Walking an antibody across the C-terminal helix of a HicA toxin

Our target is a HicA family toxin from a type II toxin-antitoxin system, and our binder is an antibody Fv, one heavy chain (HC) and one light chain (LC). Everything you hear today, structures and outcomes alike, is computed from modelled complexes; nothing has been measured.

The target sequence: MKLPRDIGGEELANLLRKHGYQTTRQTGSHLRLTSSSRGKEHHVTVPKHKALRVGTLNSLLKDIASYLKMERQLLTEELFKK

The starting design, heavy chain then light chain: VH: QVQLQESGPGLVKPSETLSLTCTVSGGSINTPGFYQGWIRQPPGKGLEWIGSIYNAGITFYNPSLKSRVTISVDTSKNQFSLKMNSMTAADTAVYYCAREFRSRRRSPGDYGLAFVVYWGQGTLVTVSS VL: QSALTQPPSVSGAPGQRVAISCTGSSANVGSGYGVHWYQQLPRTAPKLLIYGDSKRFSGVPDRFSGSQSGTSASLVITGLQPEDEADYFCQSYDTSLSELVFGTGTKVTVL

Here is the predicted structure of the unmutated complex.
């Protein structure tokens, strides 16, 4: 599955809530999401852009998939499949 | 990487209950999109899906086996289990636990998915007196 | 229980191409839930090769490819290797029965 080109940072944050990510800090341009669903805390910084660049989204998903111990291609299927 | 390991008896007497446990390591059974299931394979034959379980104990069973199958989870141990009543010689098979990925088909023109990502090593269960 | 139809066996020499068909119905192969493929080496558990008709799972060589059309699907192995000698199963989701349905299996022999 190819990555979407129209997903913003706030929409990604909403999709990640089912994986235990909550916004724990917010600046004018970024969201800090934190999950402890796998024991240790994991933090990711997500730009608030209305549409994330594909490279940024890919890097975020690789980091998140590593924490969740999921295959990145299946995390993509779970998050963005309509 | 997620790994699955079956445990339980290799020999069951006719009419008795099979009880198997699967231990999941390297991933949580409570991961969105992932189901846990049981599949069996009689020696030298094909694969038969027995049933699956999702998160809060939502279960799905093969209709032909449903009357005698129970699948359950123990989240604290990251384990799930199979009980199958009234075993007969026809139930002799290798039993696999499975970690499945599923997503529903939500819209016209969309697609769904339902497949096994990881299999356990399998455990042979022989039904014999 | 229903099963998807596969040829019992196919064979090829090293380096050749083999194809394995998988035939079902509109309720399963044609259901929109994809056709998935597993390799089962002798005396081992099955292993995922292809999901969602044509998507290779992580670590699967690109000589394995899949396709689906109508109520049929196909797994193709190009550049056949001795280690590809195994049983291959297709699988779909049957929406009318709400169950995972496996194919009858195909033994691939490398000559």

Residues are numbered sequentially along each chain. Anything tagged HC or LC belongs to the antibody; every other residue is the target's.

The starting design sits on a helix carrying Q73, L74, E77 and E78, and on the loops around it. L74 and M70 offer greasy surface, E71, E77 and E78 are acidic, and K18, R38, K81 and K82 are basic. In the first heavy-chain loop, HC T31 hydrogen-bonds to R38, HC P32 rests on K18 and H19, and HC F34 covers M70 and L74. In the third, HC F101 lies over L74, E77 and E78, while HC D110 and HC Y111 work on K81. From the light chain, LC K55 forms a salt bridge with E77, and LC F57 sits against E71.

Each mutant is built on the best design so far, which changes only when a mutant is predicted to do better.

We begin with HC P32→H and HC Y111→D. P32 touches K18 and H19; Y111 hydrogen-bonds to E77, and its backbone does the same to K81. Predicted affinity falls. H32 keeps its neighbors and adds a hydrogen bond to E78, but D111 only grazes K81 and K82, and the HC D110 salt bridge disappears. Perhaps the short, acidic D cannot replace the broad Y beside E77. The starting design stays.

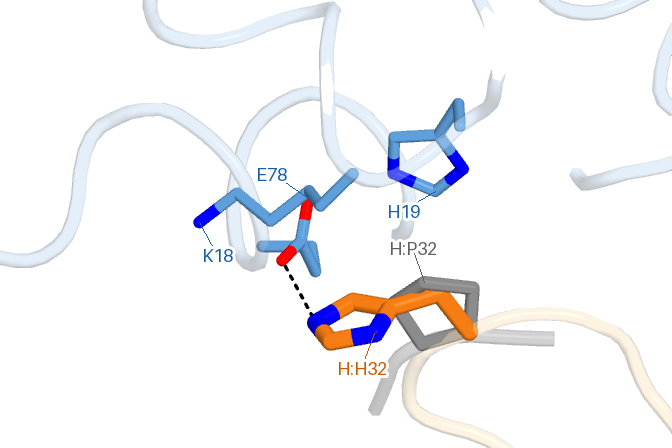
HC P32→H beside target K18, H19 and E78, with the old side chain gray, the new one orange and the target's residues blue. These views use one predicted model apiece and draw its polar contacts as dashes; the text follows the consensus of the predictions, so the two can differ.

Next come HC T31→W and HC G33→N. T31 has its hydrogen bond to R38; G33 has only a glancing contact with E78. Again predicted affinity is lower. W31 now covers R38 and L68, and N33 settles against E78, but the hydrogen bond to R38 is gone. That loss may matter more than the added surface, though the two mutations can't be separated. Nothing is carried forward.

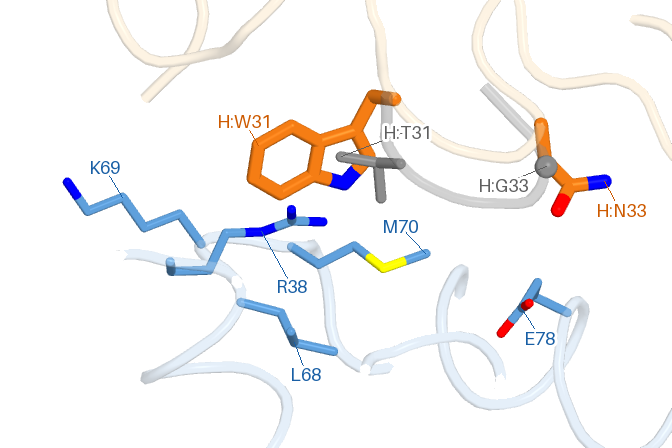
HC T31→W and HC G33→N near target R38, L68, K69, M70 and E78.

Now HC D110→T with LC F57→H. D110 holds K81 through a salt bridge and touches K82; F57 leans on E71. Predicted affinity drops a long way, and the model can't settle on a trustworthy placement, so there are no new contacts to read. Losing the negative charge opposite K81 is one possible cause, but H57 is equally suspect. We keep the starting design.

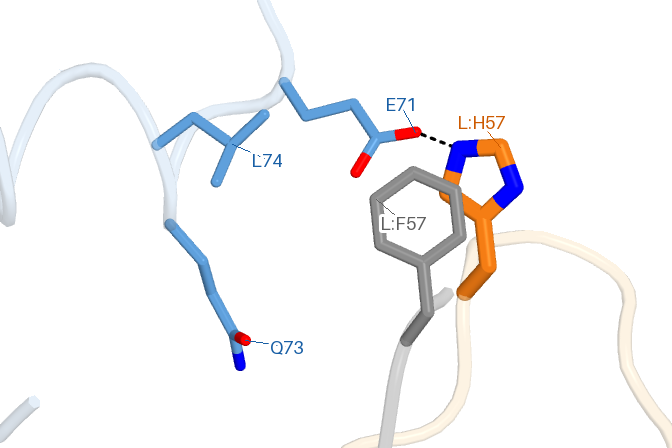
LC F57→H near target E71, Q73 and L74.

The next mutant pairs HC G26→E with LC F57→W. G26 merely brushes K69, and F57 still sits on E71. Predicted affinity stays about level. E26 gains a salt bridge with K69, and W57 spreads over E71, Q73 and L74. These extra contacts seem to buy little; perhaps the charge pair at the rim is offset by its cost in water. The best design so far is unchanged.

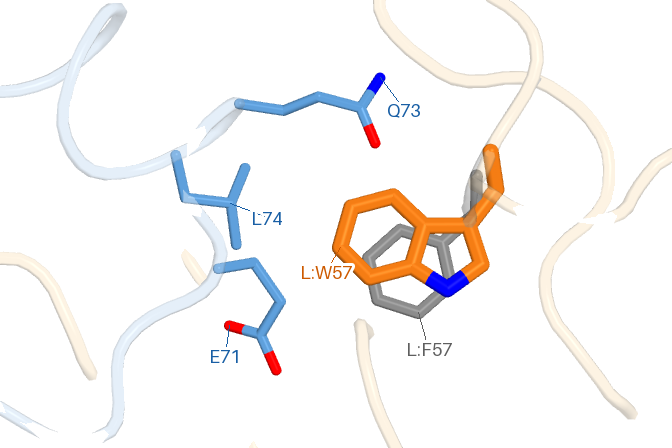
LC F57→W near target E71, Q73 and L74.

What about HC F101→L and HC Y111→W? F101 covers L74, E77 and E78, and Y111 has its two hydrogen bonds, to E77 and K81. Predicted affinity is far lower, again without a dependable pose. L is smaller than F and not aromatic, so it may cover the helix less well, but W111 could be just as responsible. Neither mutation is kept.

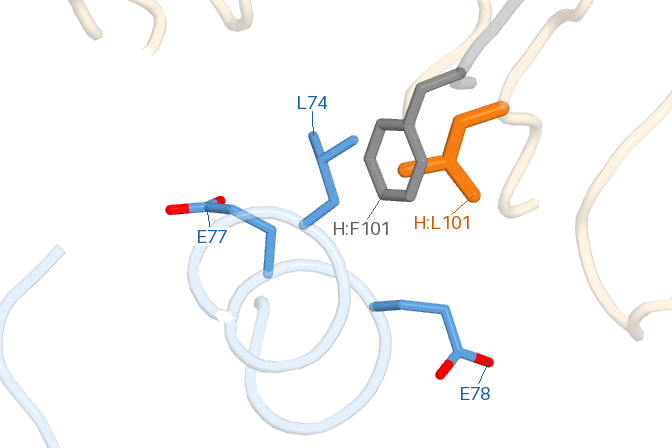
HC F101→L near target L74, E77 and E78.

Here LC F57→H returns, this time with HC G112→Y. G112 makes only slight contact with K81, while F57 rests on E71. The prediction is a large fall in affinity, and the placement is once more unreliable. A big Y where there was no side chain may crowd the loop. H57 has now appeared in two such mutants, always with a partner. The starting design remains our reference.

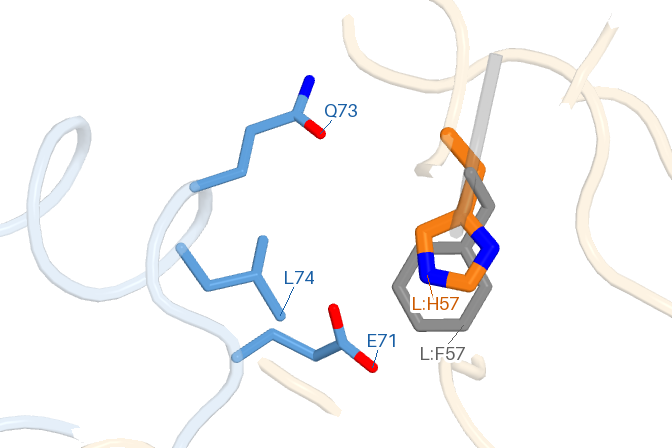
LC F57→H near target E71, Q73 and L74.

Then HC F115→D and LC R56→K. F115 lightly touches L74, and R56 lightly touches Q73. Predicted affinity falls sharply, and the model gives no pose we can lean on. A charged D facing greasy L74 is a plausible culprit; R56→K at least preserves the positive charge. Both are dropped.

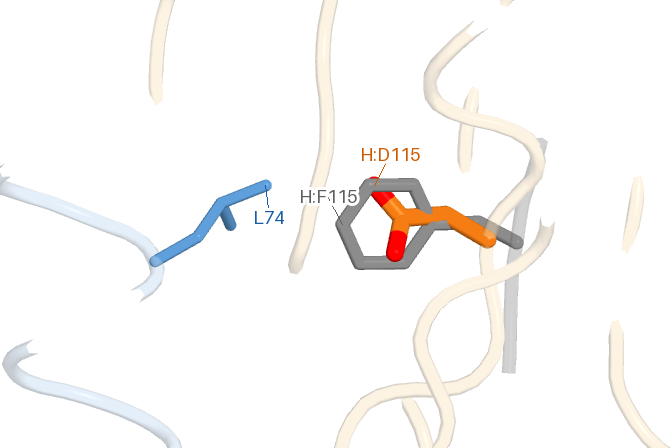
HC F115→D near target L74, with the variant laid onto the earlier design's pose.

With HC R106→W and HC Y118→H, we start from an R that just reaches K82 and a Y that hydrogen-bonds to E71. Predicted affinity is much lower. Yet H118 keeps the hydrogen bond to E71, W106 skims K81, and HC F115 even moves onto L74. The salt bridge from HC D110 to K81 is lost, but the contacts don't really account for so large a drop. No change to the best design so far.

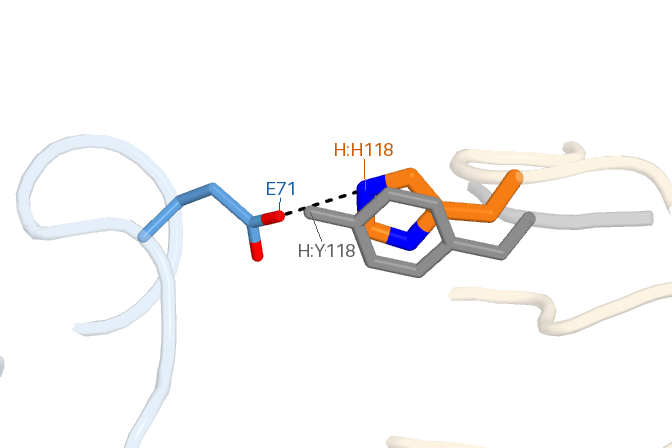
HC Y118→H near target E71.

Now we strip a side chain away: HC Y111→G, together with HC G112→A. Y111 brings its contacts with E77 and K81; G112 brings almost nothing. Predicted affinity barely moves. G111 just grazes K82 and A112 has no lasting contact, but LC Y51 now hydrogen-bonds to E77 and HC R106 rests on K81. Those replacements may cover the loss. With no gain, the starting design stays.

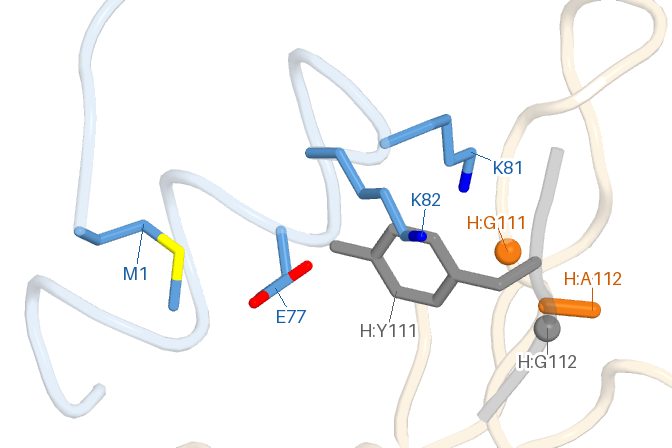
HC Y111→G and HC G112→A near target M1, E77, K81 and K82.

HC Y111→I is next, with HC F115→H. Y111 has the same hydrogen bonds as before, and F115 its light touch on L74. Predicted affinity plunges, and no pose can be trusted. H is more polar than F, so it may suit L74 poorly, as D might have done at the same position. I111 shares the suspicion. Neither is adopted.

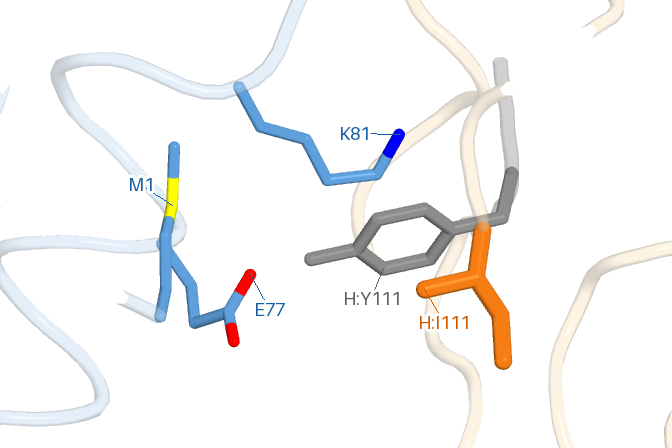
HC Y111→I near target M1, E77 and K81, with the variant laid onto the earlier design's pose.

Consider HC T31→I and HC L113→G. T31 hydrogen-bonds to R38; L113 sits against E77. Predicted affinity declines. I31 covers R38 and M70 but cannot make the hydrogen bond, which is a likely part of the cost. G113 loses its contact, and HC D110 lets go of both K81 and K82. We stay where we are.

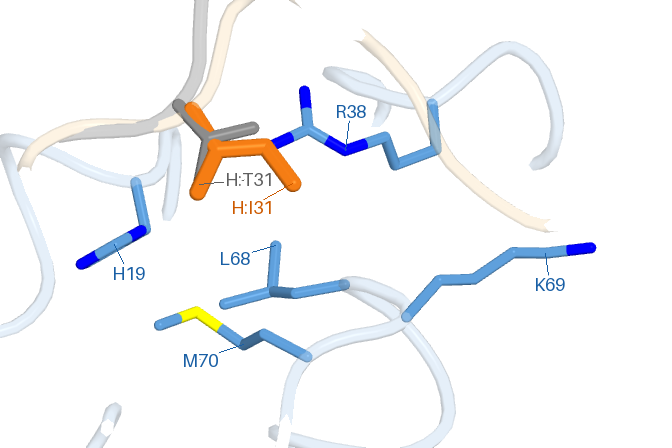
HC T31→I near target H19, R38, L68, K69 and M70.

The next pair is HC F34→L and HC D110→S. F34 spans M70 and L74; D110 has its salt bridge with K81. Predicted affinity rises, so both mutations become part of the best design so far. L34 keeps only M70, and S110 just brushes K82. Meanwhile HC F115 settles on L74, and LC Y51 hydrogen-bonds to E77. Those new contacts may outweigh the lost charge pair, but we can't say which mutation helps.

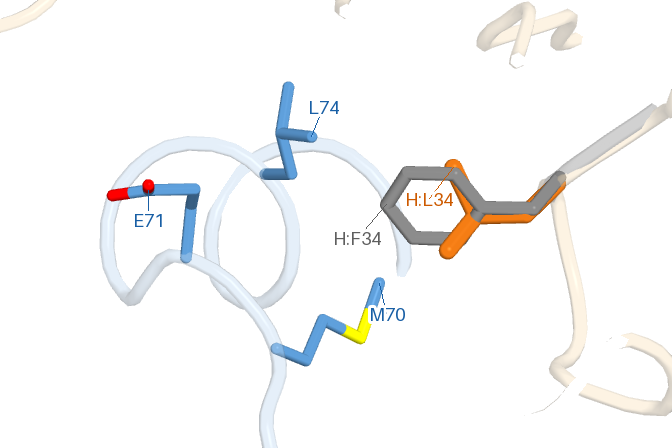
HC F34→L near target M70, E71 and L74.

On that new background we try HC S103→T and HC G112→T. S103 now hydrogen-bonds to K81 as well as resting on it; G112 barely meets K81. Predicted affinity is far lower. T103 only skims E77 and K81, and T112 finds no lasting partner. The backbone hydrogen bond from HC R104 to K81 goes too. Added bulk in this loop may shift it. L34 and S110 stay, without these additions.

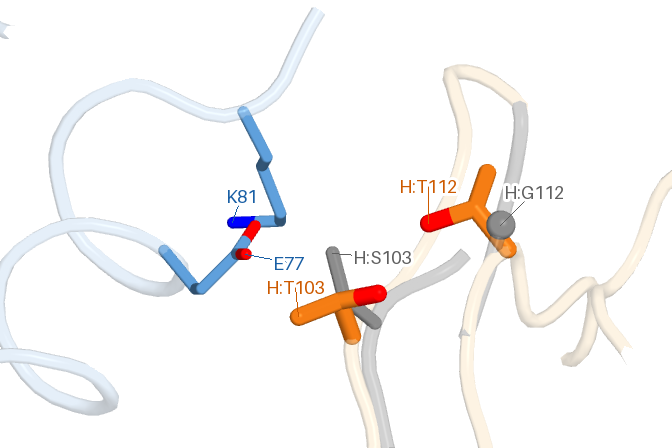
HC S103→T and HC G112→T near target E77 and K81.

Then HC P32→Y and HC S110→Y. P32 touches K18, H19 and E78, while S110 has its faint contact with K82. Predicted affinity goes down. Y32 holds the same three neighbors, but Y110 has no lasting contact, and HC S28 and HC T31 lose their grip on R38 and M70. The large Y at 110 may simply not fit. Both mutations are set aside.

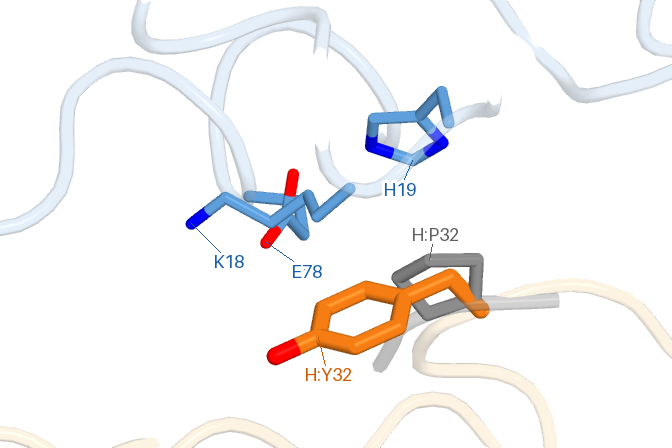
HC P32→Y near target K18, H19 and E78.

Now HC L34→F, which restores the original residue, with LC F57→L. L34 touches M70, and F57 touches E71. Predicted affinity climbs again, and this mutant becomes the best design so far. F34 covers both M70 and L74, while L57 merely grazes Q73. HC Y111 regains its hydrogen bond to E77, although LC Y51 gives up the one to Q73. The larger aromatic F probably covers the greasy patch better, but L57 may contribute as well.

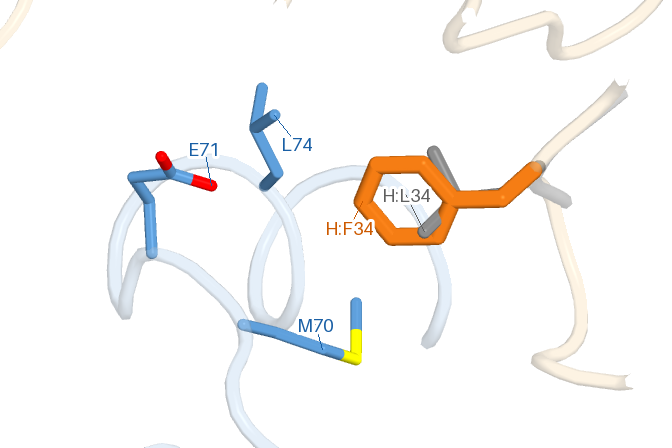
HC L34→F near target M70, E71 and L74.

And HC P32→G with HC S103→M. P32 rests on K18 and H19; S103 hydrogen-bonds to K81. Predicted affinity falls steeply. G32 has no side chain to offer and loses its contacts. M103 still lies on K81 but can't make the hydrogen bond, and HC F101 loses E77 and E78. Losing that polar link may hurt, though G32 clouds the picture. Neither mutation is kept.

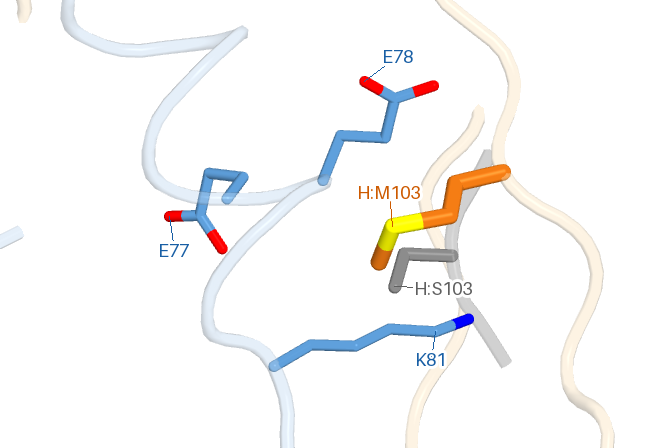
HC S103→M near target E77, E78 and K81.

So the best design overall is the mutant that brought back HC F34 and introduced LC L57. Compared with the start, it differs by just HC D110→S and LC F57→L, and its predicted affinity is far higher. The modelled interface is held with moderate confidence. In it, the S110 side chain hydrogen-bonds to the backbone of K82.

The final design, heavy chain then light chain: VH: QVQLQESGPGLVKPSETLSLTCTVSGGSINTPGFYQGWIRQPPGKGLEWIGSIYNAGITFYNPSLKSRVTISVDTSKNQFSLKMNSMTAADTAVYYCAREFRSRRRSPGSYGLAFVVYWGQGTLVTVSS VL: QSALTQPPSVSGAPGQRVAISCTGSSANVGSGYGVHWYQQLPRTAPKLLIYGDSKRLSGVPDRFSGSQSGTSASLVITGLQPEDEADYFCQSYDTSLSELVFGTGTKVTVL

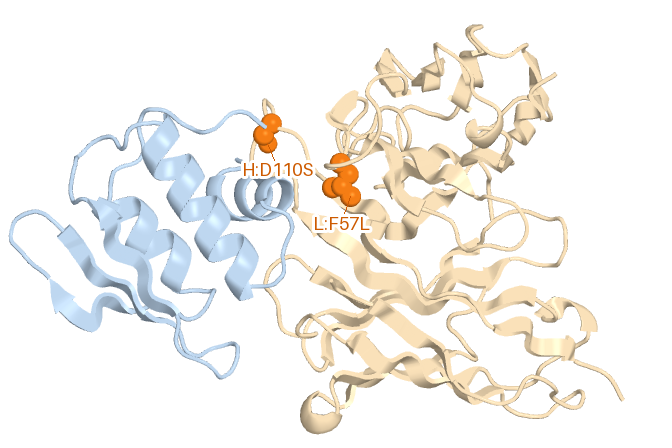
The whole final complex, target pale blue and binder pale orange, with the side chains that differ from the start as orange spheres.

What does this target want? The predictions favor an aromatic, greasy center over M70 and L74: F at HC 34, 101 and 115. L at HC 34 is tolerated in one pairing, whereas D or H at HC 115 coincides with large losses. Around that center, they favor small polar residues: T at HC 31 for R38, and S at HC 103 for K81. P at HC 32 outlasts H, Y and G. Each of these comparisons involved a second mutation, so hold them loosely.

At HC 110, S does well without the salt bridge to K81, while T and Y appear in weaker mutants. HC 111 is subtler: Y makes good contacts, yet G is tolerated alongside A112, while D, W and I fare worse in their pairings. At HC 112, keep it tiny: G or A, not T or Y. At LC 57, L sits in the best design, W is neutral, and H is best avoided. Above all, the predictions favor a well-fitted center over extra charge pairs at the edge.